Q: What is the target, and where does the binder sit?

A: It is a MoaD/ThiS family protein, possibly a single domain. A 69-residue minibinder lays two helices across a largely hydrophobic patch of strands and loops, bordered by arginines. The structures and binding effects are computed, so experiments could disagree.

Q: The target sequence is: MKVKVSYLGYIRVMLGKREEEVELKEGATLGDLLNMLSNKYGEAFRKEVYEPGLQDLKYGYGVIINGLLMARLQGLKTPLKEGDQIILTTLISGG

The starting binder is: SPEDEEMLRLLGRLFGTAIATFIAVNAYGEKYGPEDEEIARNTKATTAALIALLFAVDELLNATRKRMQ

Here is the predicted structure of the unmutated complex.
Amino acid sequence: MKVKVSYLGYIRVMLGKREEEVELKEGATLGDLLNMLSNKYGEAFRKEVYEPGLQDLKYGYGVIINGLLMARLQGLKTPLKEGDQIILTTLISGG
Amino acid sequence: SPEDEEMLRLLGRLFGTAIATFIAVNAYGEKYGPEDEEIARNTKATTAALIALLFAVDELLNATRKRMQ
């Protein structure tokens, strides 16, 4: 299945892209997607997005799935489906 | 330039305000939307507008940063 990932904030600058399509196995979760992106972009992505231990997002980072925050869904265990629109963004005001 | 630095500060503040508004609207829709189709519809539309605003502000931030290079 294919999902679209969009990037807002510093993560967009760090990765040098606004969005990309990602191919996932059927039944993949948000956690599986972020793990794939971690492997694709390496240490800089992991340090920016995750808390140490790679089990939670860094404070002030969030994911919006089809207009809903991941916290309103199943968090990293949220199942994804074909055509999902995913936004990875900082949630903390810069000032 | 001092103007560009001020623009970055203003756009950053606008981005944060839009995020806070999005979070509030998202919570409101989750709480009341399942029982009221008008609230669900209006929340969906408002959420779409807020997401579009976030992308627009992010684009302006990116353009301002590039100008400062």
């Amino acid at each position: 299945m294919k999902v679209k990932v969009s990037y807002l904030g510093y993560i967009r600058v760090m990765l040098g892209k606004r969005e990309e399509e990602v191919e996932l196995k059927e039944g993949a979760t948000l956690g599986d997607l972020l793990n794939m992106l971690s492997n694709k972009y390496g240490e800089a992505f992991r340090k920016e997005v995750y808390e140490p231990g790679l089990q939670d997002l860094k404070y002030g980072y969030g994911v919006i799935i089809n207009g809903l925050l991941m916290a309103r869904l199943q968090g990293l265990k949220t199942p994804l489906k074909e055509g999902d629109q995913i936004i990875l963004t900082t949630l903390i005001s810069g000032g | 330039s001092p103007e560009d630095e001020e623009m970055l500060r203003l756009l950053g503040r606008l981005f944060g305000t839009a995020i806070a508004t999005f979070i509030a609207v998202n919570a409101y829709g989750e709480k009341y939307g399942p029982e009221d189709e008008e609230i669900a519809r209006n929340t969906k539309a408002t959420t779409a507008a807020l997401i579009a605003l976030l992308f627009a502000v992010d684009e302006l931030l990116n353009a301002t940063r590039k100008r400062m290079q």

What does E to D at binder position 59 do?

A: Computed binding goes up. This second-helix residue keeps its salt bridges to target R12 and R18, and the shorter acid may draw the helix closer. Binder F15 and L54 now reach target L8, although contacts with target L68 and L69 thin out. This variant becomes the parent.

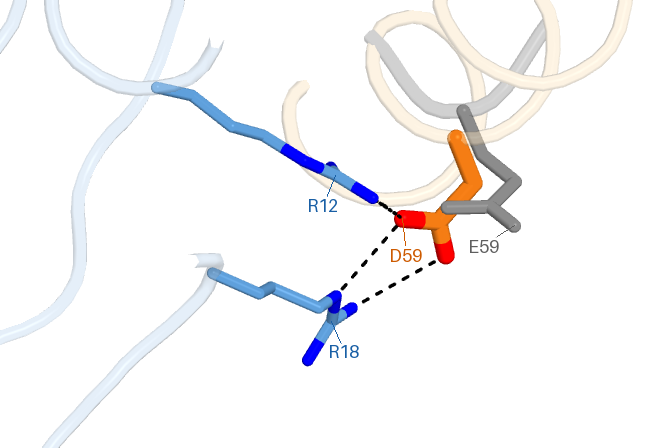
E to D at position 59, with the old side chain gray, the new one orange, and target R12 and R18 blue. These views use one predicted model apiece and draw its polar contacts as dashes; the description keeps to bonds found in a majority of the models.

Q: And F to W at position 55 with D to K at position 59?

A: Predicted affinity decreases sharply, and no reliable binding arrangement emerges. In the parent, F55 rests against target S6, L8, R18 and I87, while D59 pairs with two arginines. Extra bulk or charge repulsion could be responsible.

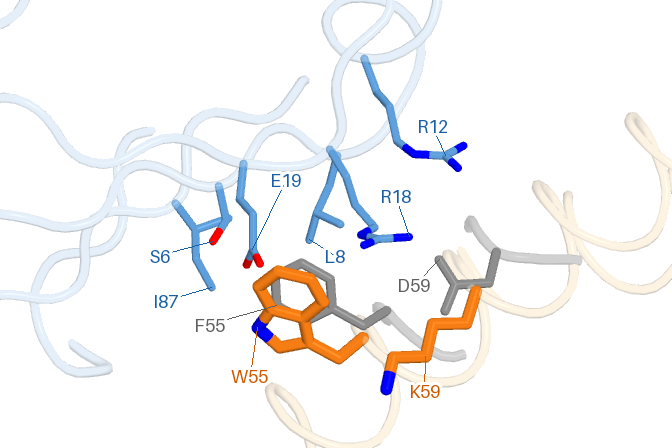
F to W at position 55 and D to K at position 59, with target L8, R12, R18 and I87.

Q: What about L to R at position 54?

A: It is expected to hurt badly. Binder L54 lies against target L8, whereas the arginine variant cannot be placed with confidence. Burying a charge on this hydrophobic surface is probably costly.

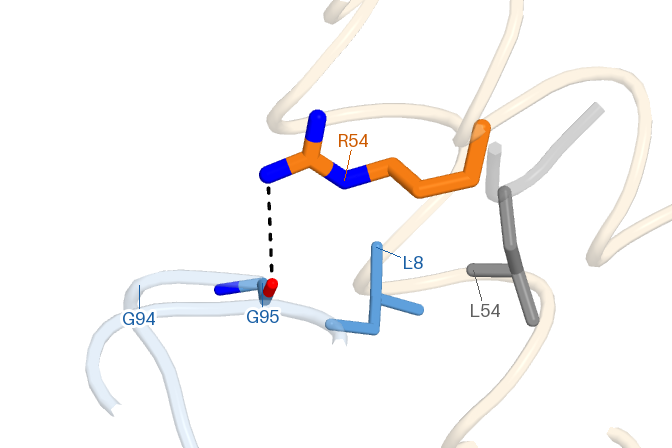
L to R at position 54, with target L8, G94 and G95.

Q: How does T to R at position 47 fare?

A: It is predicted to be helpful, and joins the parent. Threonine simply leans on target G67. Arginine hydrogen-bonds to that residue's backbone and lies along target L68, plausibly using both its polar tip and its long stem. Binder N26 gives up its own bond to target G67.

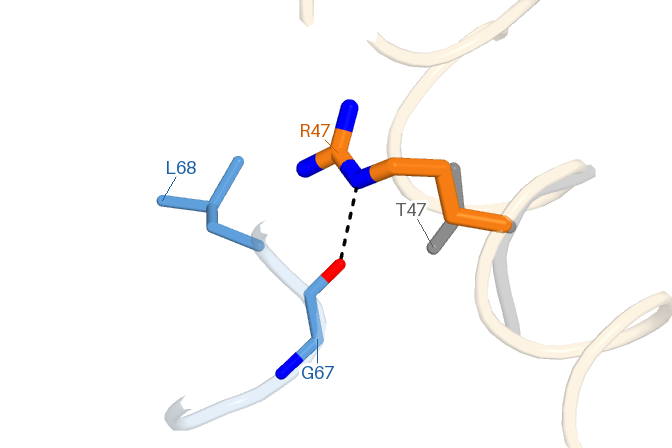
T to R at position 47, with target G67 and L68.

Q: Then R to M at position 47?

A: Computed binding goes down. Methionine only grazes target G67 and R72, and its side chain cannot donate the hydrogen bond, which may explain the drop. Binder N26 also trades its bond to the target L69 backbone for one to R72.

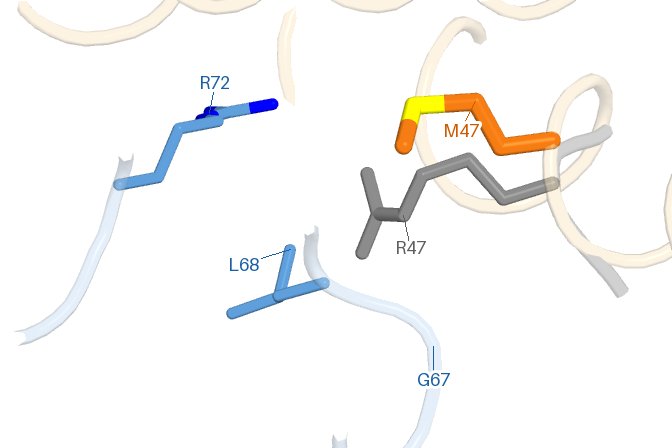
R to M at position 47, with target G67, L68 and R72.

Q: What happens with L to K at position 54?

A: Predicted affinity decreases greatly. The parent's leucine contact with target L8 gives way to an uncertain placement. As with arginine, a positive charge seems unwelcome here.

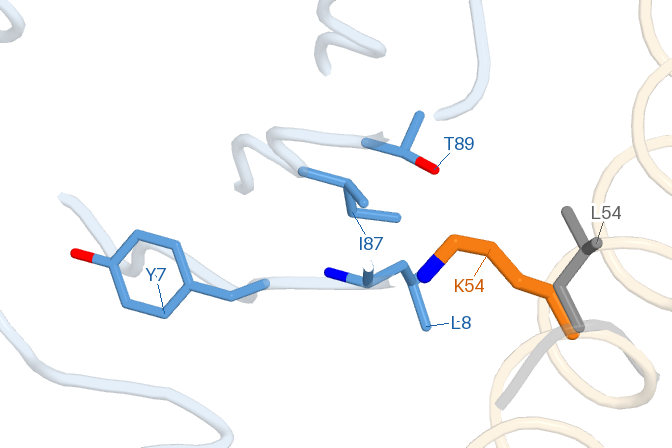
L to K at position 54, overlaid on the parent's pose, with target Y7, L8, I87 and T89.

Q: And F to V at position 15, in the first helix?

A: That is predicted to be very harmful. Phenylalanine reaches target L8, but valine makes no lasting target contact. It is probably too short to cover that hydrophobic spot.

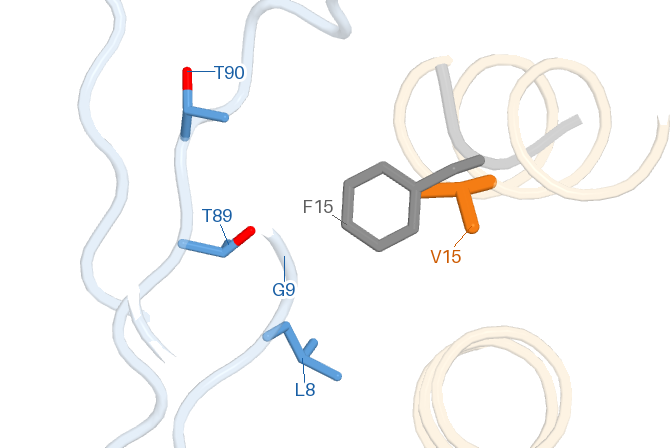
F to V at position 15, with target L8, G9, T89 and T90.

Q: What does N to T at position 26 do?

A: It is expected to hurt. This first-helix asparagine touches target L69 and hydrogen-bonds to its backbone, while threonine merely brushes target L68 and R72. The shorter, branched side chain apparently cannot reach the same partner.

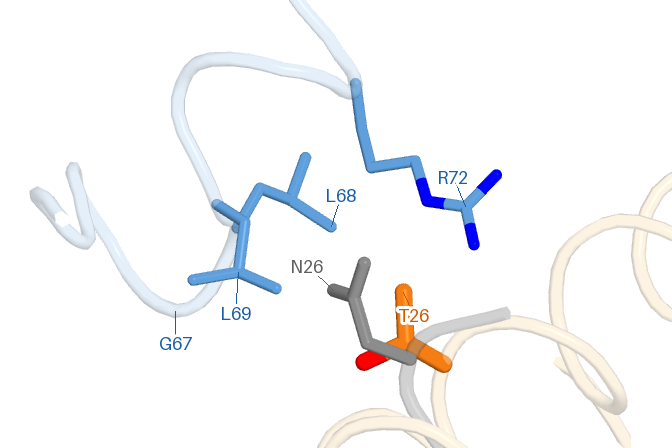
N to T at position 26, with target G67, L68, L69 and R72.

Q: How about F to Y at position 22 with N to H at position 26?

A: Computed binding is about the same, so the parent stays. Tyrosine keeps the ring contacts with target I64 and L69 and adds hydrogen bonds to the G67 and L69 backbone. Histidine preserves the bond to target L69 and touches L68, which binder R47 releases. The new bonds may only repay the cost of taking polar groups out of water.

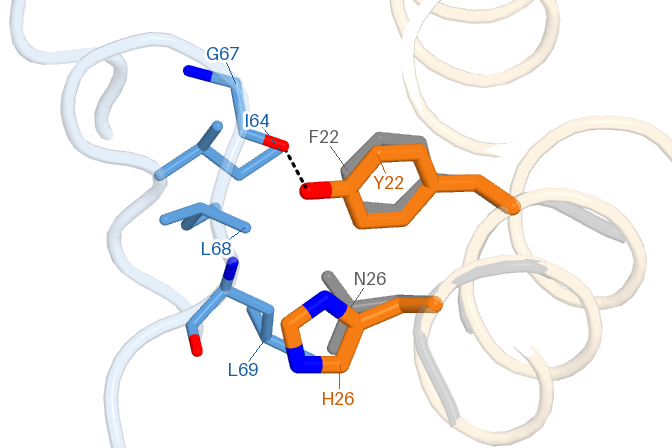
F to Y at position 22 and N to H at position 26, with target I64, G67, L68 and L69.

Q: And R to F at position 47?

A: Computed binding goes down steeply. The ring still meets target L68, but the hydrogen bond to target G67 disappears. Together with methionine, this suggests that hydrophobic contact cannot replace a donor that reaches the backbone.

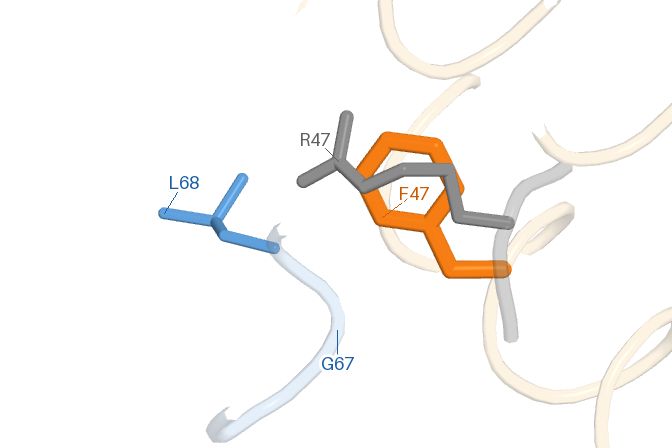
R to F at position 47, with target G67 and L68.

Q: What comes of F to D at position 55?

A: Predicted affinity decreases markedly. Aspartate forms salt bridges with target R12 and R18 but abandons the ring's contacts with target S6, L8 and I87. Covering those strands seems worth more than another acid beside arginines that already have partners.

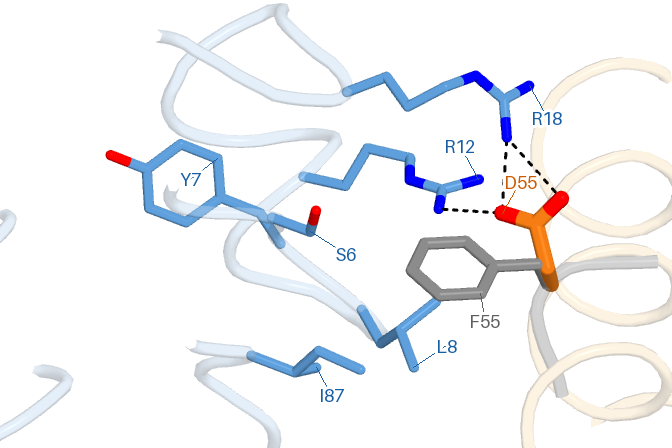
F to D at position 55, with target S6, L8, R12, R18 and I87.

Q: What about G to S at position 12?

A: It is predicted to be harmless, with no clear gain, and the parent is unchanged. Either residue at this first-helix position only skims target S93.

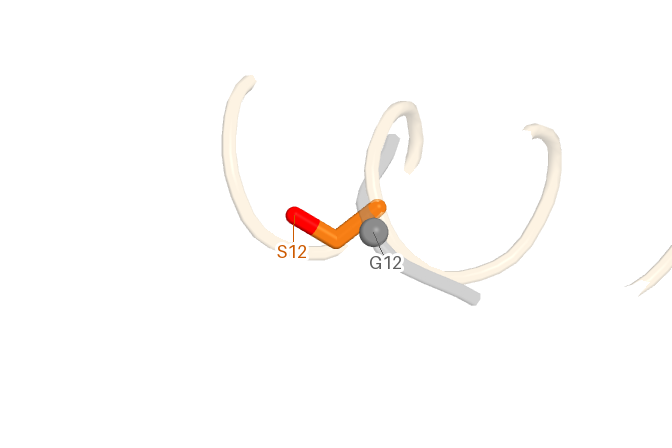
G to S at position 12, with no target residue near enough to be drawn.

Q: And R to E at position 47 with D to A at position 58?

A: The pair is expected to hurt severely, and the modelled complex is unreliable. One substitution removes the donor to target G67. The other removes an aspartate that touches target L8, bonds to the G9 backbone and pairs with R12. Either loss could matter, and their shares cannot be separated.

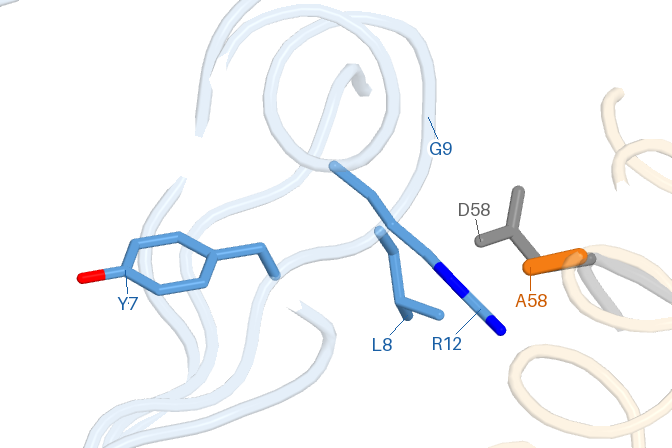
D to A at position 58, overlaid on the parent's pose, with target Y7, L8, G9 and R12.

Q: How do I to W at position 19 and L to W at position 54 fare together?

A: Computed binding goes down a long way. Binder W19 keeps the contact with target L91 and adds L69, while binder W54 keeps target L8 and adds I64. However, binder N26 loses its backbone hydrogen bond, and binder R47 and I51 lose contacts with the same target loop. The added bulk may disturb the fit, though this variant alone cannot single out either ring.

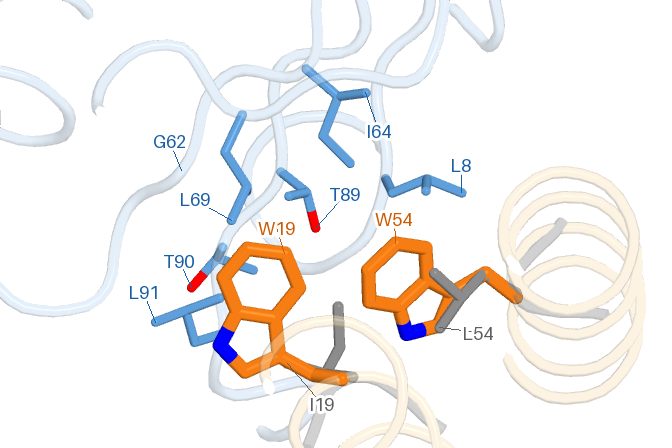
I to W at position 19 and L to W at position 54, with target L8, I64, L69 and L91.

Q: What about G to S at position 12 with L to W at position 54?

A: Predicted affinity increases, and both substitutions enter the parent. Tryptophan spans target L8, I64 and T89, where leucine meets only L8, and binder F15 adds target G9. Serine still just skims target S93 and is neutral alone, so the gain probably comes from the broader ring. That also points to W19 as the likely problem in the double-tryptophan variant.

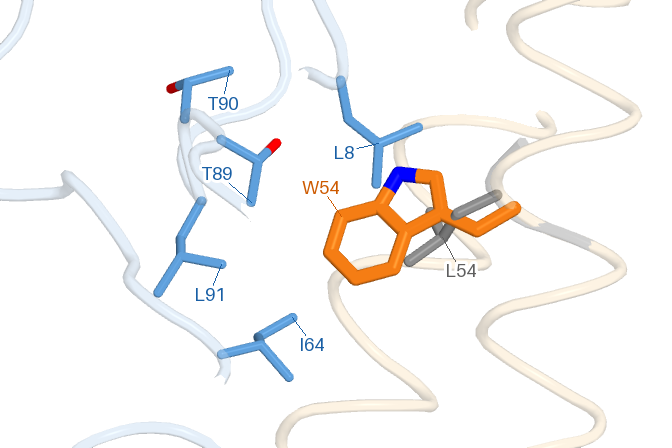
L to W at position 54, with target L8, I64 and T89.

Q: And I to L at position 19?

A: It is predicted to be strongly harmful. Leucine retains the contact with target L91 and adds S93, so the contacts do not explain the loss. Isoleucine's particular branching may matter.

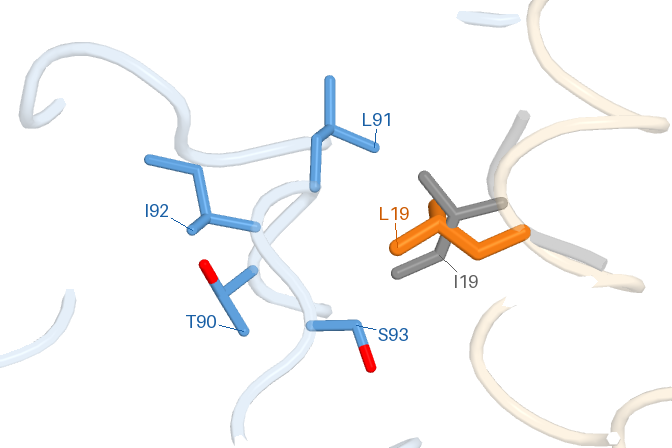
I to L at position 19, with target T90, L91, I92 and S93.

Q: Which design comes out best overall?

A: The one combining G to S at position 12, T to R at position 47, L to W at position 54 and E to D at position 59. Its predicted binding is far better than the starting design's, and its interface is modelled with confidence.

Its sequence is: SPEDEEMLRLLSRLFGTAIATFIAVNAYGEKYGPEDEEIARNTKATRAALIALWFAVDDLLNATRKRMQ

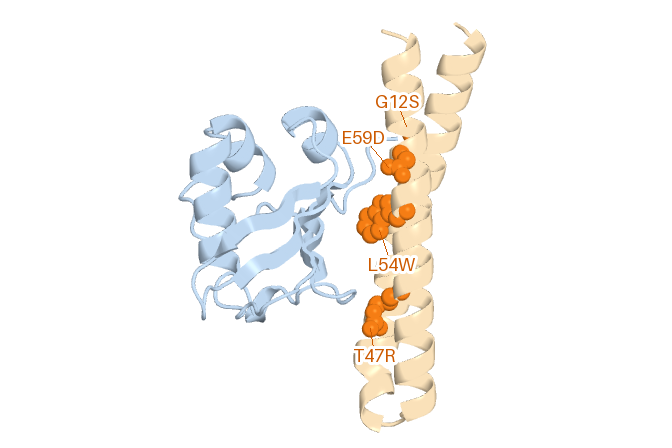
The whole final complex, with the target pale blue, the binder pale orange, and side chains that differ from the start as orange spheres.

Q: So what does this target want from a binder?

A: The predictions favor a hydrophobic center, with aromatic binder residues F15, W54 and F55 around target L8. Binder I19 covers target L91, binder F22 covers target I64 and L69, and binder I51 meets target I87.

At one edge, they favor hydrogen-bond donors that reach the target's loop backbone: binder R47 for G67 and binder N26 for L69, with histidine at 26 tolerated alongside tyrosine at 22. At the other, they favor acids, binder D58 and D59, facing the target's R12 and R18 patch.

They argue against positive charge at binder position 54, a small residue at 15, an acid at 55, threonine at 26, hydrophobic replacements at 47, and even a change as modest as leucine at 19.